# Shaping a nanobody against ferrous iron transport protein A

An aspartate, short and negatively charged, sits on an alanine-rich helical stretch of our target, ferrous iron transport protein A from Curtobacterium. What should a nanobody offer such a surface? All structures and binding effects here are inferred by computation, not observed.

The target, possibly one domain of the protein: MTDPDLPTTGPSQAALARARALAALDGAELGDRLVVRAHDGDGARDALGELTDRTADTVTIATRRGPVTVRRSDVVAAKPVPPPPPRRARRSEVEPSS

The starting nanobody: QVQLQESGGGLVQAGGSLRLSCATSTHTLSLSALAWFRQAPGKEREFVAVLGFKSGSTDYANSVKNRFTISRDNAKNTVYLQMNSLKPEDTAVYYCAAFTVIRSGGGFEVSDNWGQGTQVTVSS

Predicted structure:
């Protein structure tokens, strides 16, 4: 009866994940590397790189294709990423570990 | 380990106000964020409000916008939830949750700690 594999009485998983992401963005230091997933039209986009700026409403990630500014209201998830491998950090085909 | 102590709940008539407090065992500037969640009987715990400590950013659930305000007093290591224009549907146990970035090597993780909750009951 009391099955622990999937509790249904806790916070919405999406809301908690978003709160954790916003906390990560607020608690990260400039220069930290992370991936930020944010809503982009009907889908979502990842910004991978170093955190270079933040305001009350936004964060800015320096990606290899240039800076990307993301509104906090659009953030779905965020997590740290390891530094890229030497020489070959041209595409984000490498999956960051959590 | 951050310890949290909620207070300020109680019984209030619709249209009234309450201020909840979440006292932390550490300086609030050591936290990344603090959020309020609430849970009504038979429902899932839902997001209410969040405050980011470095940015000063806030966000609110649509159901509480313009009625609730999250704020802090760093001298007292306390975050508040001012609840105005209360409605019976605001009746719930309110929880604070503190989020901390834990840094190691070239990365970080987010740890969360929860209080025990404080009951708010809004009568019509």
């Amino acid at each position: 009866m009391t099955d622990p594999d999937l509790p249904t009485t806790g916070p919405s998983q999406a809301a908690l994940a978003r709160a954790r992401a916003l906390a990560a963005l607020d608690g990260a230091e400039l220069g930290d590397r992370l991936v930020v997933r944010a809503h982009d039209g009907d889908g979502a986009r990842d910004a991978l790189g170093e955190l270079t700026d933040r305001t009350a409403d936004t964060v800015t990630i320096a990606t290899r294709r240039g800076p990307v500014t993301v509104r906090r209201s659009d953030v779905v998830a965020a997590k740290p990423v390891p530094p890229p491998p030497p020489r070959r950090a041209r595409r984000s085909e490498v999956e960051p570990s959590s | 380990q951050v310890q949290l102590q909620e207070s300020g709940g109680g019984l209030v008539q619709a249209g009234g106000s309450l201020r909840l407090s979440c006292a932390t065992s550490t300086h609030t500037l050591s936290l990344s964020a603090l959020a309020w969640f609430r849970q009504a009987p038979g429902k899932e715990r839902e997001f209410v409000a969040v405050l980011g400590f470095k940015s000063g950013s806030t966000d609110y659930a649509n159901s509480v916008k313009n009625r609730f305000t999250i704020s802090r007093d760093n001298a007292k290591n306390t975050v508040y939830l001012q609840m105005n224009s209360l409605k019976p549907e605001d009746t719930a146990v309110y929880y604070c949750a503190a989020f901390t970035v834990i840094r190691s090597g070239g990365g970080f993780e987010v740890s969360d700690n929860w209080g025990q909750g404080t009951q708010v009951t809004v009568s019509s």

Numbering is sequential along each chain, with no antibody scheme applied. That aspartate is target D26, and the binder's CDR2 loop hydrogen-bonds to it. CDR3 lies across the target from L16 to D32, and framework residues meet the region from T9 to A19. Every mutation is in the binder, and each mutant is compared with the current lead, initially the starting nanobody.

## 1. S55T

What does S55T, an added methyl group in CDR2, do?

Result: Predicted binding is about unchanged, and the starting design remains the lead. Threonine keeps serine's backbone and side-chain hydrogen bonds to target D26 and also rests against it, while binder F108 loses target A28. Either small hydroxyl residue seems to serve.

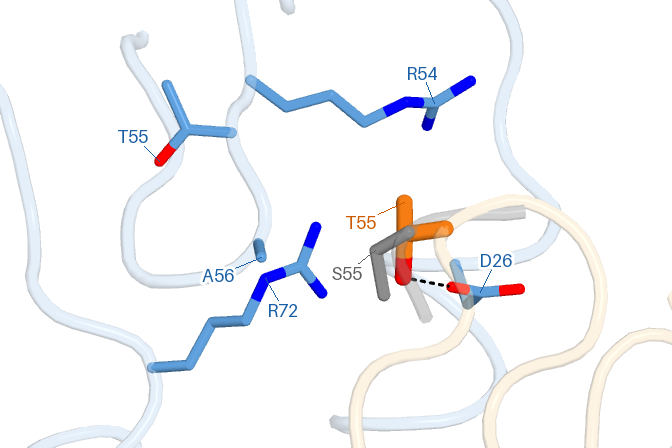
S55T near target D26, R54 and R72, with the old side chain gray, the new one orange and target residues blue. Only one of the repeated predictions is pictured each time, with dashes for its possible hydrogen bonds; the text goes by what most predictions agree on, which may be fewer bonds.

## 2. V101G

How does CDR3 respond to V101G?

Result: The mutant is inferior by the score and is set aside. Valine lies against target G27, whereas glycine makes no lasting contact. A target glycine leaves its backbone exposed, and covering it probably takes a side chain from the binder.

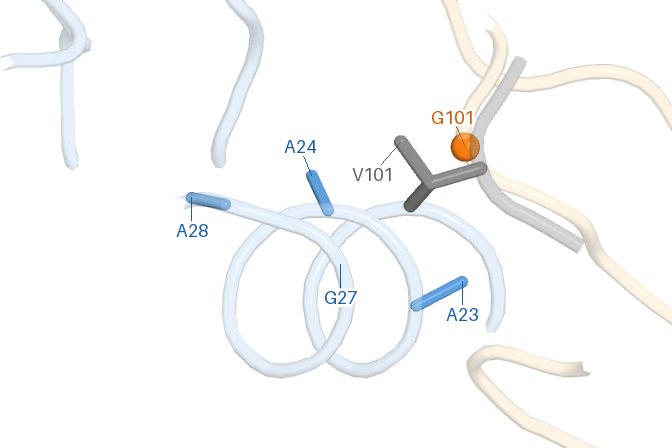
V101G beside target A23, A24, G27 and A28.

## 3. F53E

What happens when F53E trades a CDR2 ring for an acid?

Result: The score is essentially level, so the lead stands. Both residues hydrogen-bond to target D26 through their backbone, which likely explains why such different side chains are interchangeable.

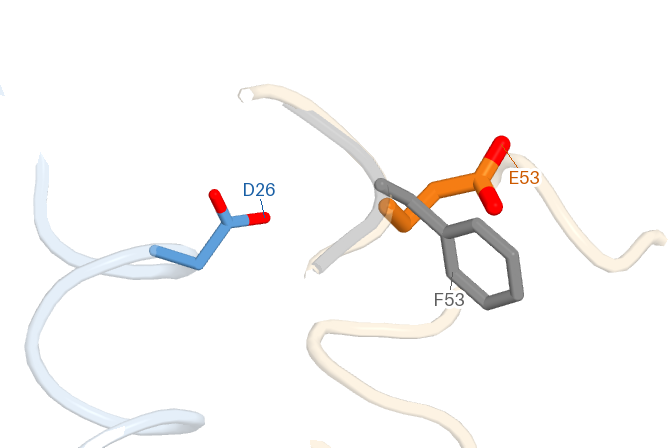
F53E with target D26.

## 4. D59A, F99S, F108I

What follows from D59A in CDR2 with F99S and F108I in CDR3?

Result: A large predicted loss, and none is kept. In the lead, D59 pairs with target R18, F99 covers target L16, A19, R20 and A23, and F108 covers target A24, A28, D32 and P80. The mutant cannot be placed reliably on the target. Losing a salt bridge and both rings plausibly removes too much support, though we cannot apportion the blame.

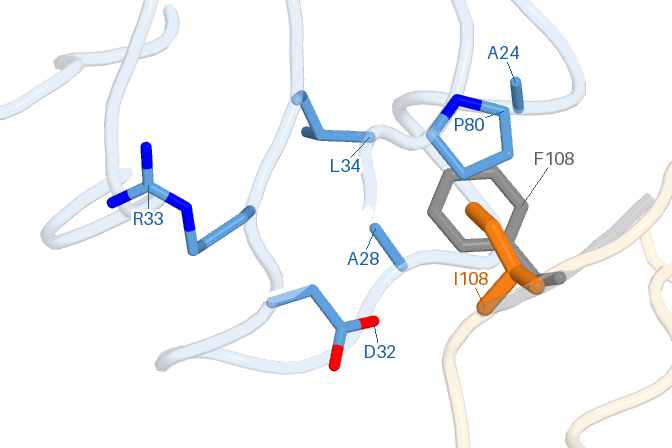
F108I among target A24, A28, D32, L34 and P80.

## 5. G52K, S57W, R103K

How do G52K and S57W in CDR2 fare alongside R103K in CDR3?

Result: Predicted binding is much weaker, and the lead is unchanged. K52 forms a salt bridge with target D26 but approaches the positive target R72. W57 leaves target A56 for L22 and R72, while K103 keeps the bridge to target D32 but loses E29. Binder residues 53 to 55 all lose their backbone bonds to D26, suggesting that the new bulk disturbs CDR2.

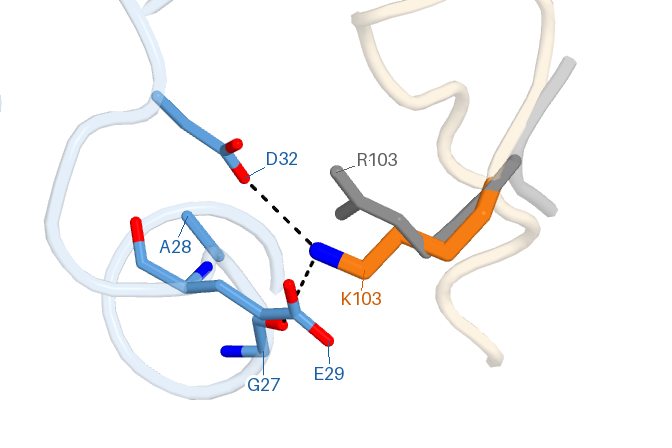
R103K near target G27, A28, E29 and D32.

## 6. F99W, F108E, V110P

What do F99W, F108E and V110P do together in CDR3?

Result: They are expected to reduce affinity and are dropped. W99 retains target A19, R20 and A23 but misses L16. E108 and P110 lose steady contact, uncovering target A24. The binder shifts, gaining contacts at target A19 and L22 but breaking the bridge from its D112 to target R20. The lost nonpolar cover is a likely contributor.

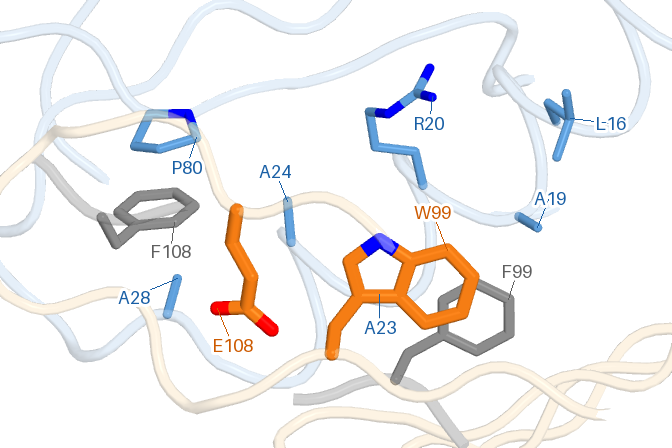
F99W and F108E with target L16, A19, R20, A23, A24 and P80.

## 7. K54R, V101L, D112E

What about K54R in CDR2 with V101L and D112E in CDR3, all chemically conservative?

Result: A predicted gain, and this mutant becomes the current lead. Binder R54 keeps lysine's contacts with target D26, adds a hydrogen bond to its backbone and forms a salt bridge with target E29, despite lying near the target's own R54. L101 still covers target G27, and E112 still pairs with target R20. Binder S32, in CDR1, gains bonds to the target backbone at A23 and G27. The arginine is an appealing explanation, but this mutant does not isolate it.

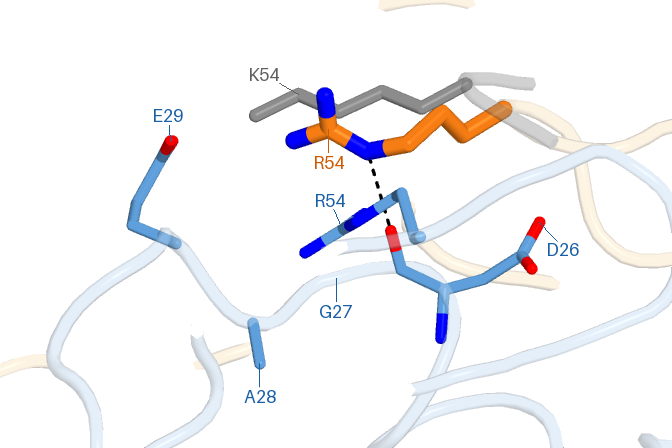
K54R beside target D26, G27, E29 and R54.

## 8. S55K, R103H, E112W

Where do S55K in CDR2 and R103H and E112W in CDR3 take us?

Result: Predicted binding barely moves, and the lead stays. K55 reaches target E29 and the backbone of D26 and A28, close to target R54. H103 gives up the bridge to target D32 and touches P80. W112 replaces the bridge to target R20 with packing against L16 and R20. Binder S32 loses its target contacts, so gains and losses may cancel.

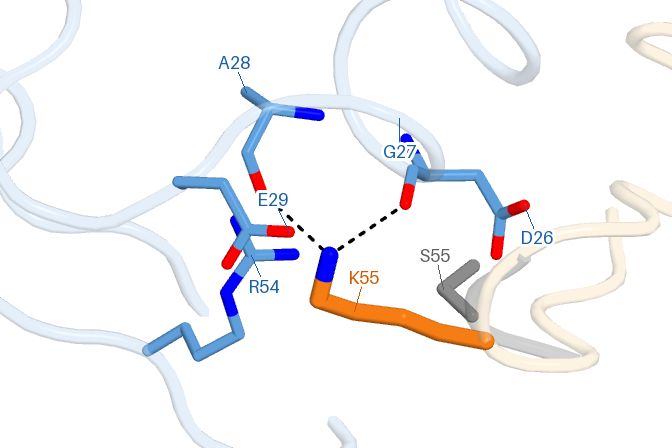
S55K near target D26, A28, E29 and R54, with the old binder superposed on the new pose.

## 9. G52L

What does G52L, a branched nonpolar side chain in CDR2, bring?

Result: The mutant is superior by the score and takes over as the current lead. Glycine only grazes target L22 and D26, while leucine nestles against both and against R72. It appears to fill a gap without adding charge, outweighing lost framework contacts with target P11, R18 and A19.

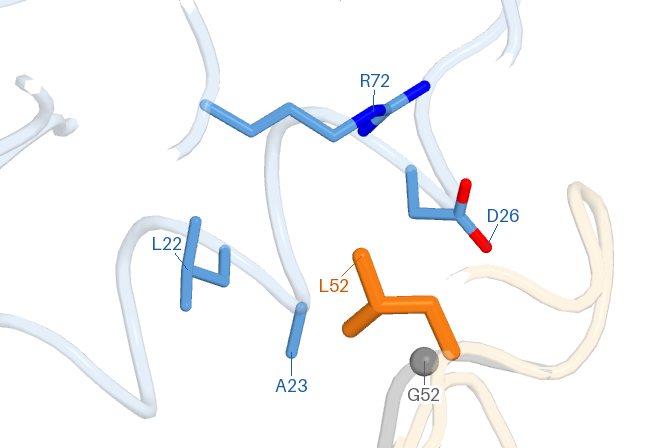
G52L among target L22, A23, D26 and R72.

## 10. S57D

How does S57D, a new negative charge in CDR2, fare?

Result: Predicted binding is weaker, so serine stays. Aspartate gains a salt bridge with target R72 but gives up serine's hydrogen bond to the backbone of target A56. Binder L52 also loses R72, and binder F53 and S32 lose bonds to target D26 and G27, respectively. The bridge apparently costs more than it supplies.

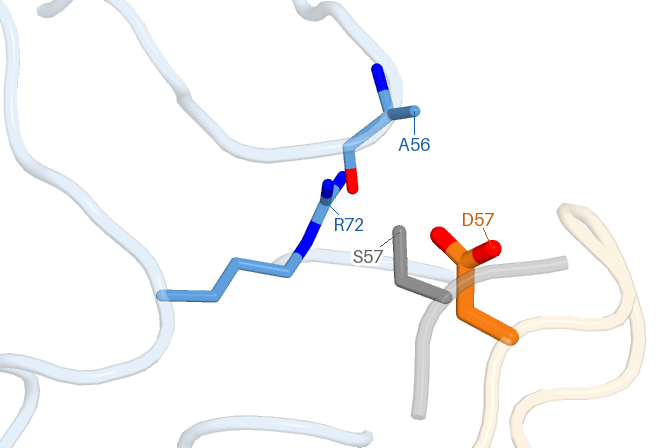
S57D with target A56 and R72.

## 11. L101I

What comes of moving a CDR3 side chain's branch with L101I?

Result: No clear change in the score, and leucine is retained. Both isomers lie against target G27, although binder F108 slips off target A24. The exact aliphatic shape seems to matter little here.

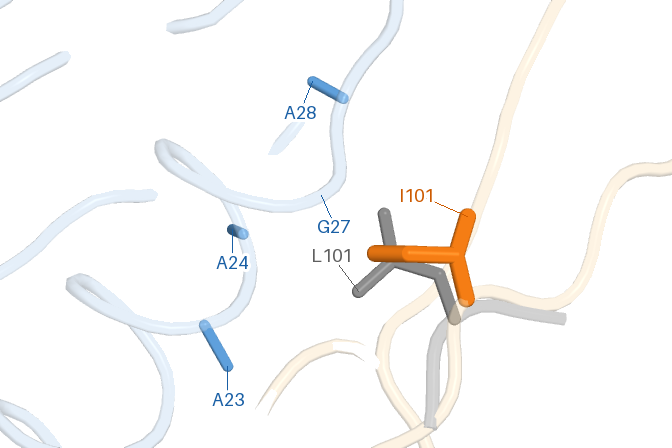
L101I near target A23, A24, G27 and A28.

## 12. S32A, S55T, E112D

What do S32A, S55T and E112D, one in each CDR, add up to?

Result: Predicted binding is comparable, and the lead holds. A32 touches target A23 but cannot make serine's bonds to the target backbone. T55 keeps its bonds to target D26 and leans on target R54, and D112 preserves the bridge to target R20. The S32 bonds look dispensable, at least in this combination.

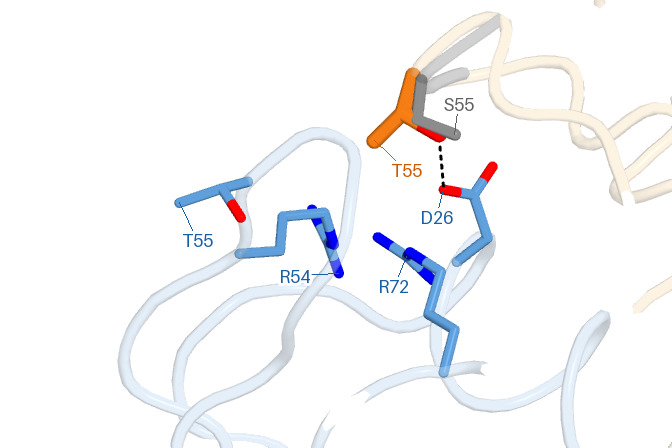
S55T beside target D26, R54, T55 and R72.

## 13. L52F

How does an aromatic ring in CDR2, L52F, compare?

Result: A predicted loss, leaving leucine in place. Phenylalanine keeps target L22 and D26 but exchanges R72 for A23. Binder F53 loses its backbone bond to D26, and framework contacts with target S12 and A19 disappear. The flat, larger ring probably fits this space less well.

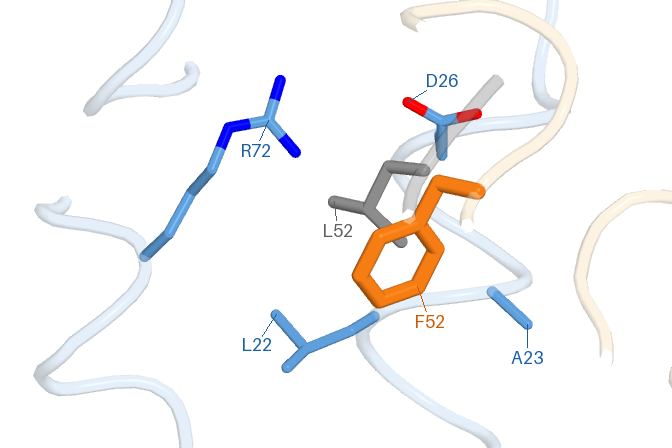
L52F among target L22, A23, D26 and R72.

## 14. R54F

What happens when R54F makes a charged CDR2 residue nonpolar?

Result: It is expected to reduce affinity and is not adopted. Phenylalanine still touches target D26 and bonds to it through the binder backbone, but loses arginine's bond to the D26 backbone and its bridge to target E29. Binder R103 picks up E29, yet neither that nor removing the like charge beside target R54 compensates. Arginine's polar tip therefore seems valuable.

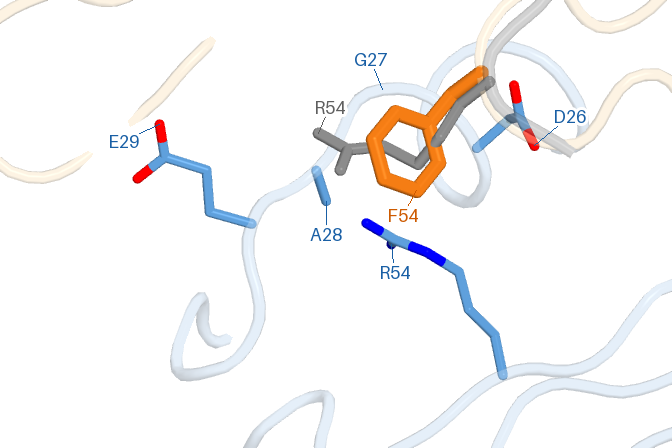
R54F near target D26, G27, E29 and R54.

## 15. S32F, S57K, D59G

What follows from S32F in CDR1 with S57K and D59G in CDR2?

Result: The mutant is far inferior by the score and is discarded. F32 and K57 touch target G27 and A56, respectively, without the serines' hydrogen bonds. G59 loses the bridge to target R18, and binder F53 lets go of target D26. Several polar links vanish together, so no single mutation can be blamed.

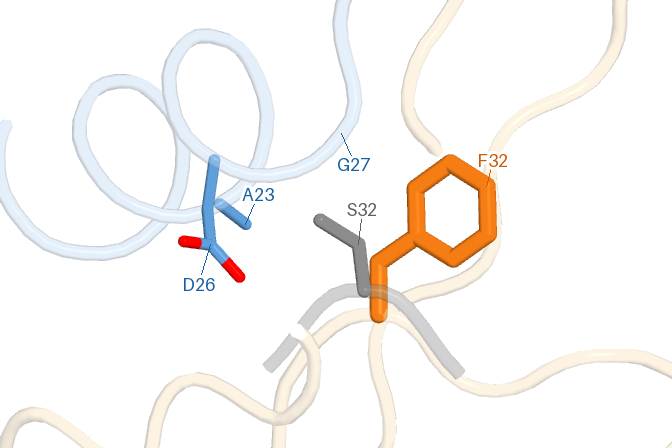
S32F beside target A23, D26 and G27.

## 16. V50G, L52A, S57E

How does CDR2 take V50G, L52A and S57E?

Result: Predicted binding is weaker, and the lead continues. Position 50 only brushes target L22 either way. A52 keeps target L22 and D26 but falls short of R72, while E57 bridges to R72 and abandons the bond to target A56. This echoes S57D, although the smaller residues at 50 and 52 may contribute.

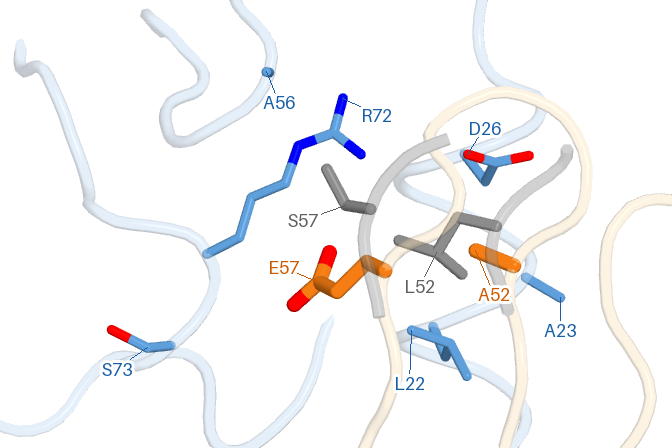
L52A and S57E with target L22, D26, A56 and R72.

## 17. E109R

What does reversing a CDR3 charge with E109R do?

Result: The score is about the same, so glutamate stays. Neither residue makes a stable target contact, which probably explains the indifference. Binder E112 loses its packing against target R20 at no evident cost.

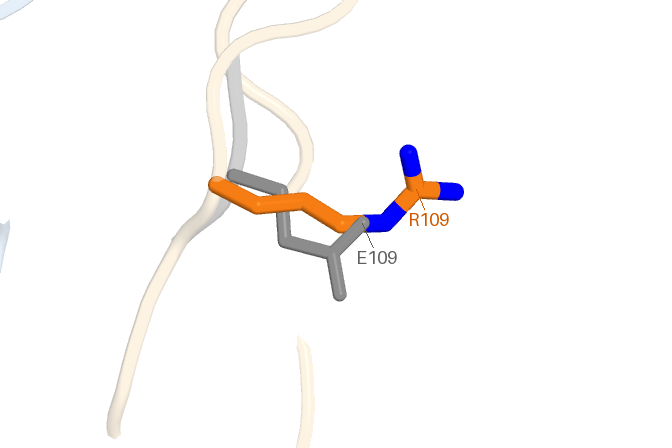
E109R, with no target residue near enough to draw.

## 18. R54W, S55D, F99L

What do R54W and S55D in CDR2 do with F99L in CDR3?

Result: A large predicted loss, and all are rejected. W54 still bonds to target D26 but trades E29 for A56 and R72. D55 leaves target D26 to pair with R72, and L99 no longer covers target L16 or A23. Binder S32 and A33 also lose contacts at A23. The hold on the helix appears to loosen in both loops.

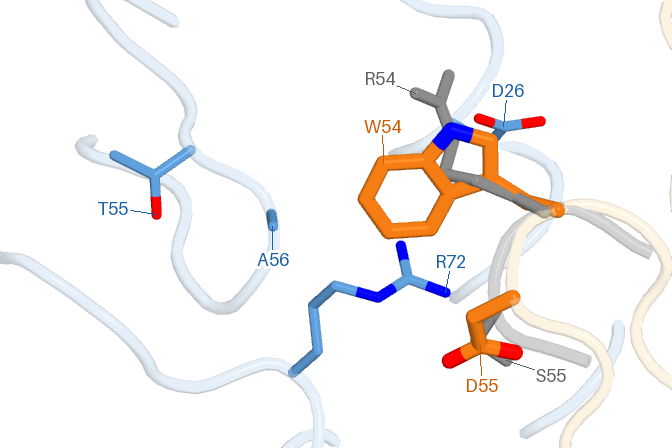
R54W and S55D near target D26, A56 and R72, with the old binder superposed on the new pose.

## 19. L52R, R54K, V110L

How do L52R and R54K in CDR2 combine with V110L in CDR3?

Result: They are expected to reduce affinity sharply, so the lead is kept. R52 holds only target L22, and K54 merely skims target D26 and G27. L110 retains target A24 but loses R20. Lysine at 54 engaged D26 in the starting design, so its retreat may reflect the new arginine at 52.

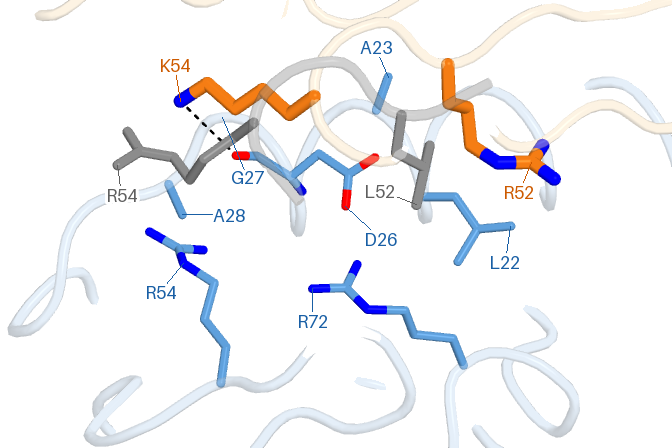
R54K and L52R with target L22, D26, E29, R54 and R72.

## What this target wants

The best design is mutant 9, carrying G52L, K54R, V101L and D112E. It is far superior to the start by the score, and its interface is modelled with confidence.

Its sequence: QVQLQESGGGLVQAGGSLRLSCATSTHTLSLSALAWFRQAPGKEREFVAVLLFRSGSTDYANSVKNRFTISRDNAKNTVYLQMNSLKPEDTAVYYCAAFTLIRSGGGFEVSENWGQGTQVTVSS

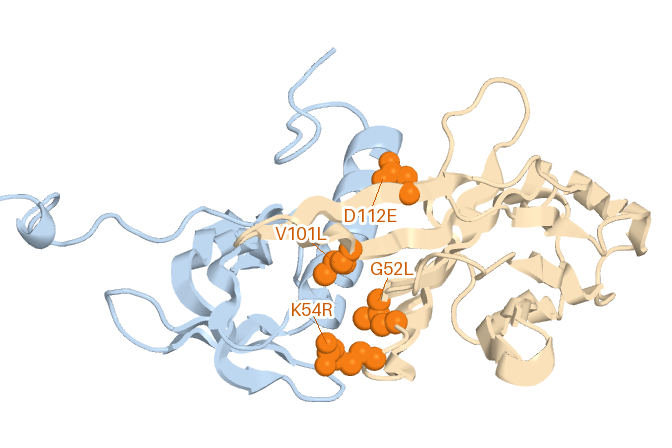
The final complex, with the target pale blue, the binder pale orange and side chains that differ from the start as orange spheres.

The predictions favor a CDR2 that holds target D26 through the backbone of residues 53 to 55. Around it, they favor leucine at 52 against target L22 and R72, arginine at 54 reaching target E29, and serine at 57 bonding to target A56. Serine or threonine suits 55, while 53 accepts either a ring or an acid.

In CDR3, they favor an aliphatic side chain at 101 over target G27. F99, F108 and V110 cover the helix and its neighbors, and D59 in CDR2 pairs with target R18; these look worth keeping, though they were changed only in combinations. The bridges from R103 to target D32 and from the acid at 112 to target R20 seem more negotiable.

The predictions argue against glycine at 101, phenylalanine at 52 or 54, and probably a positive charge at 52. They also discourage acids at 57, whose salt bridge to target R72 comes at the expense of the surrounding fit.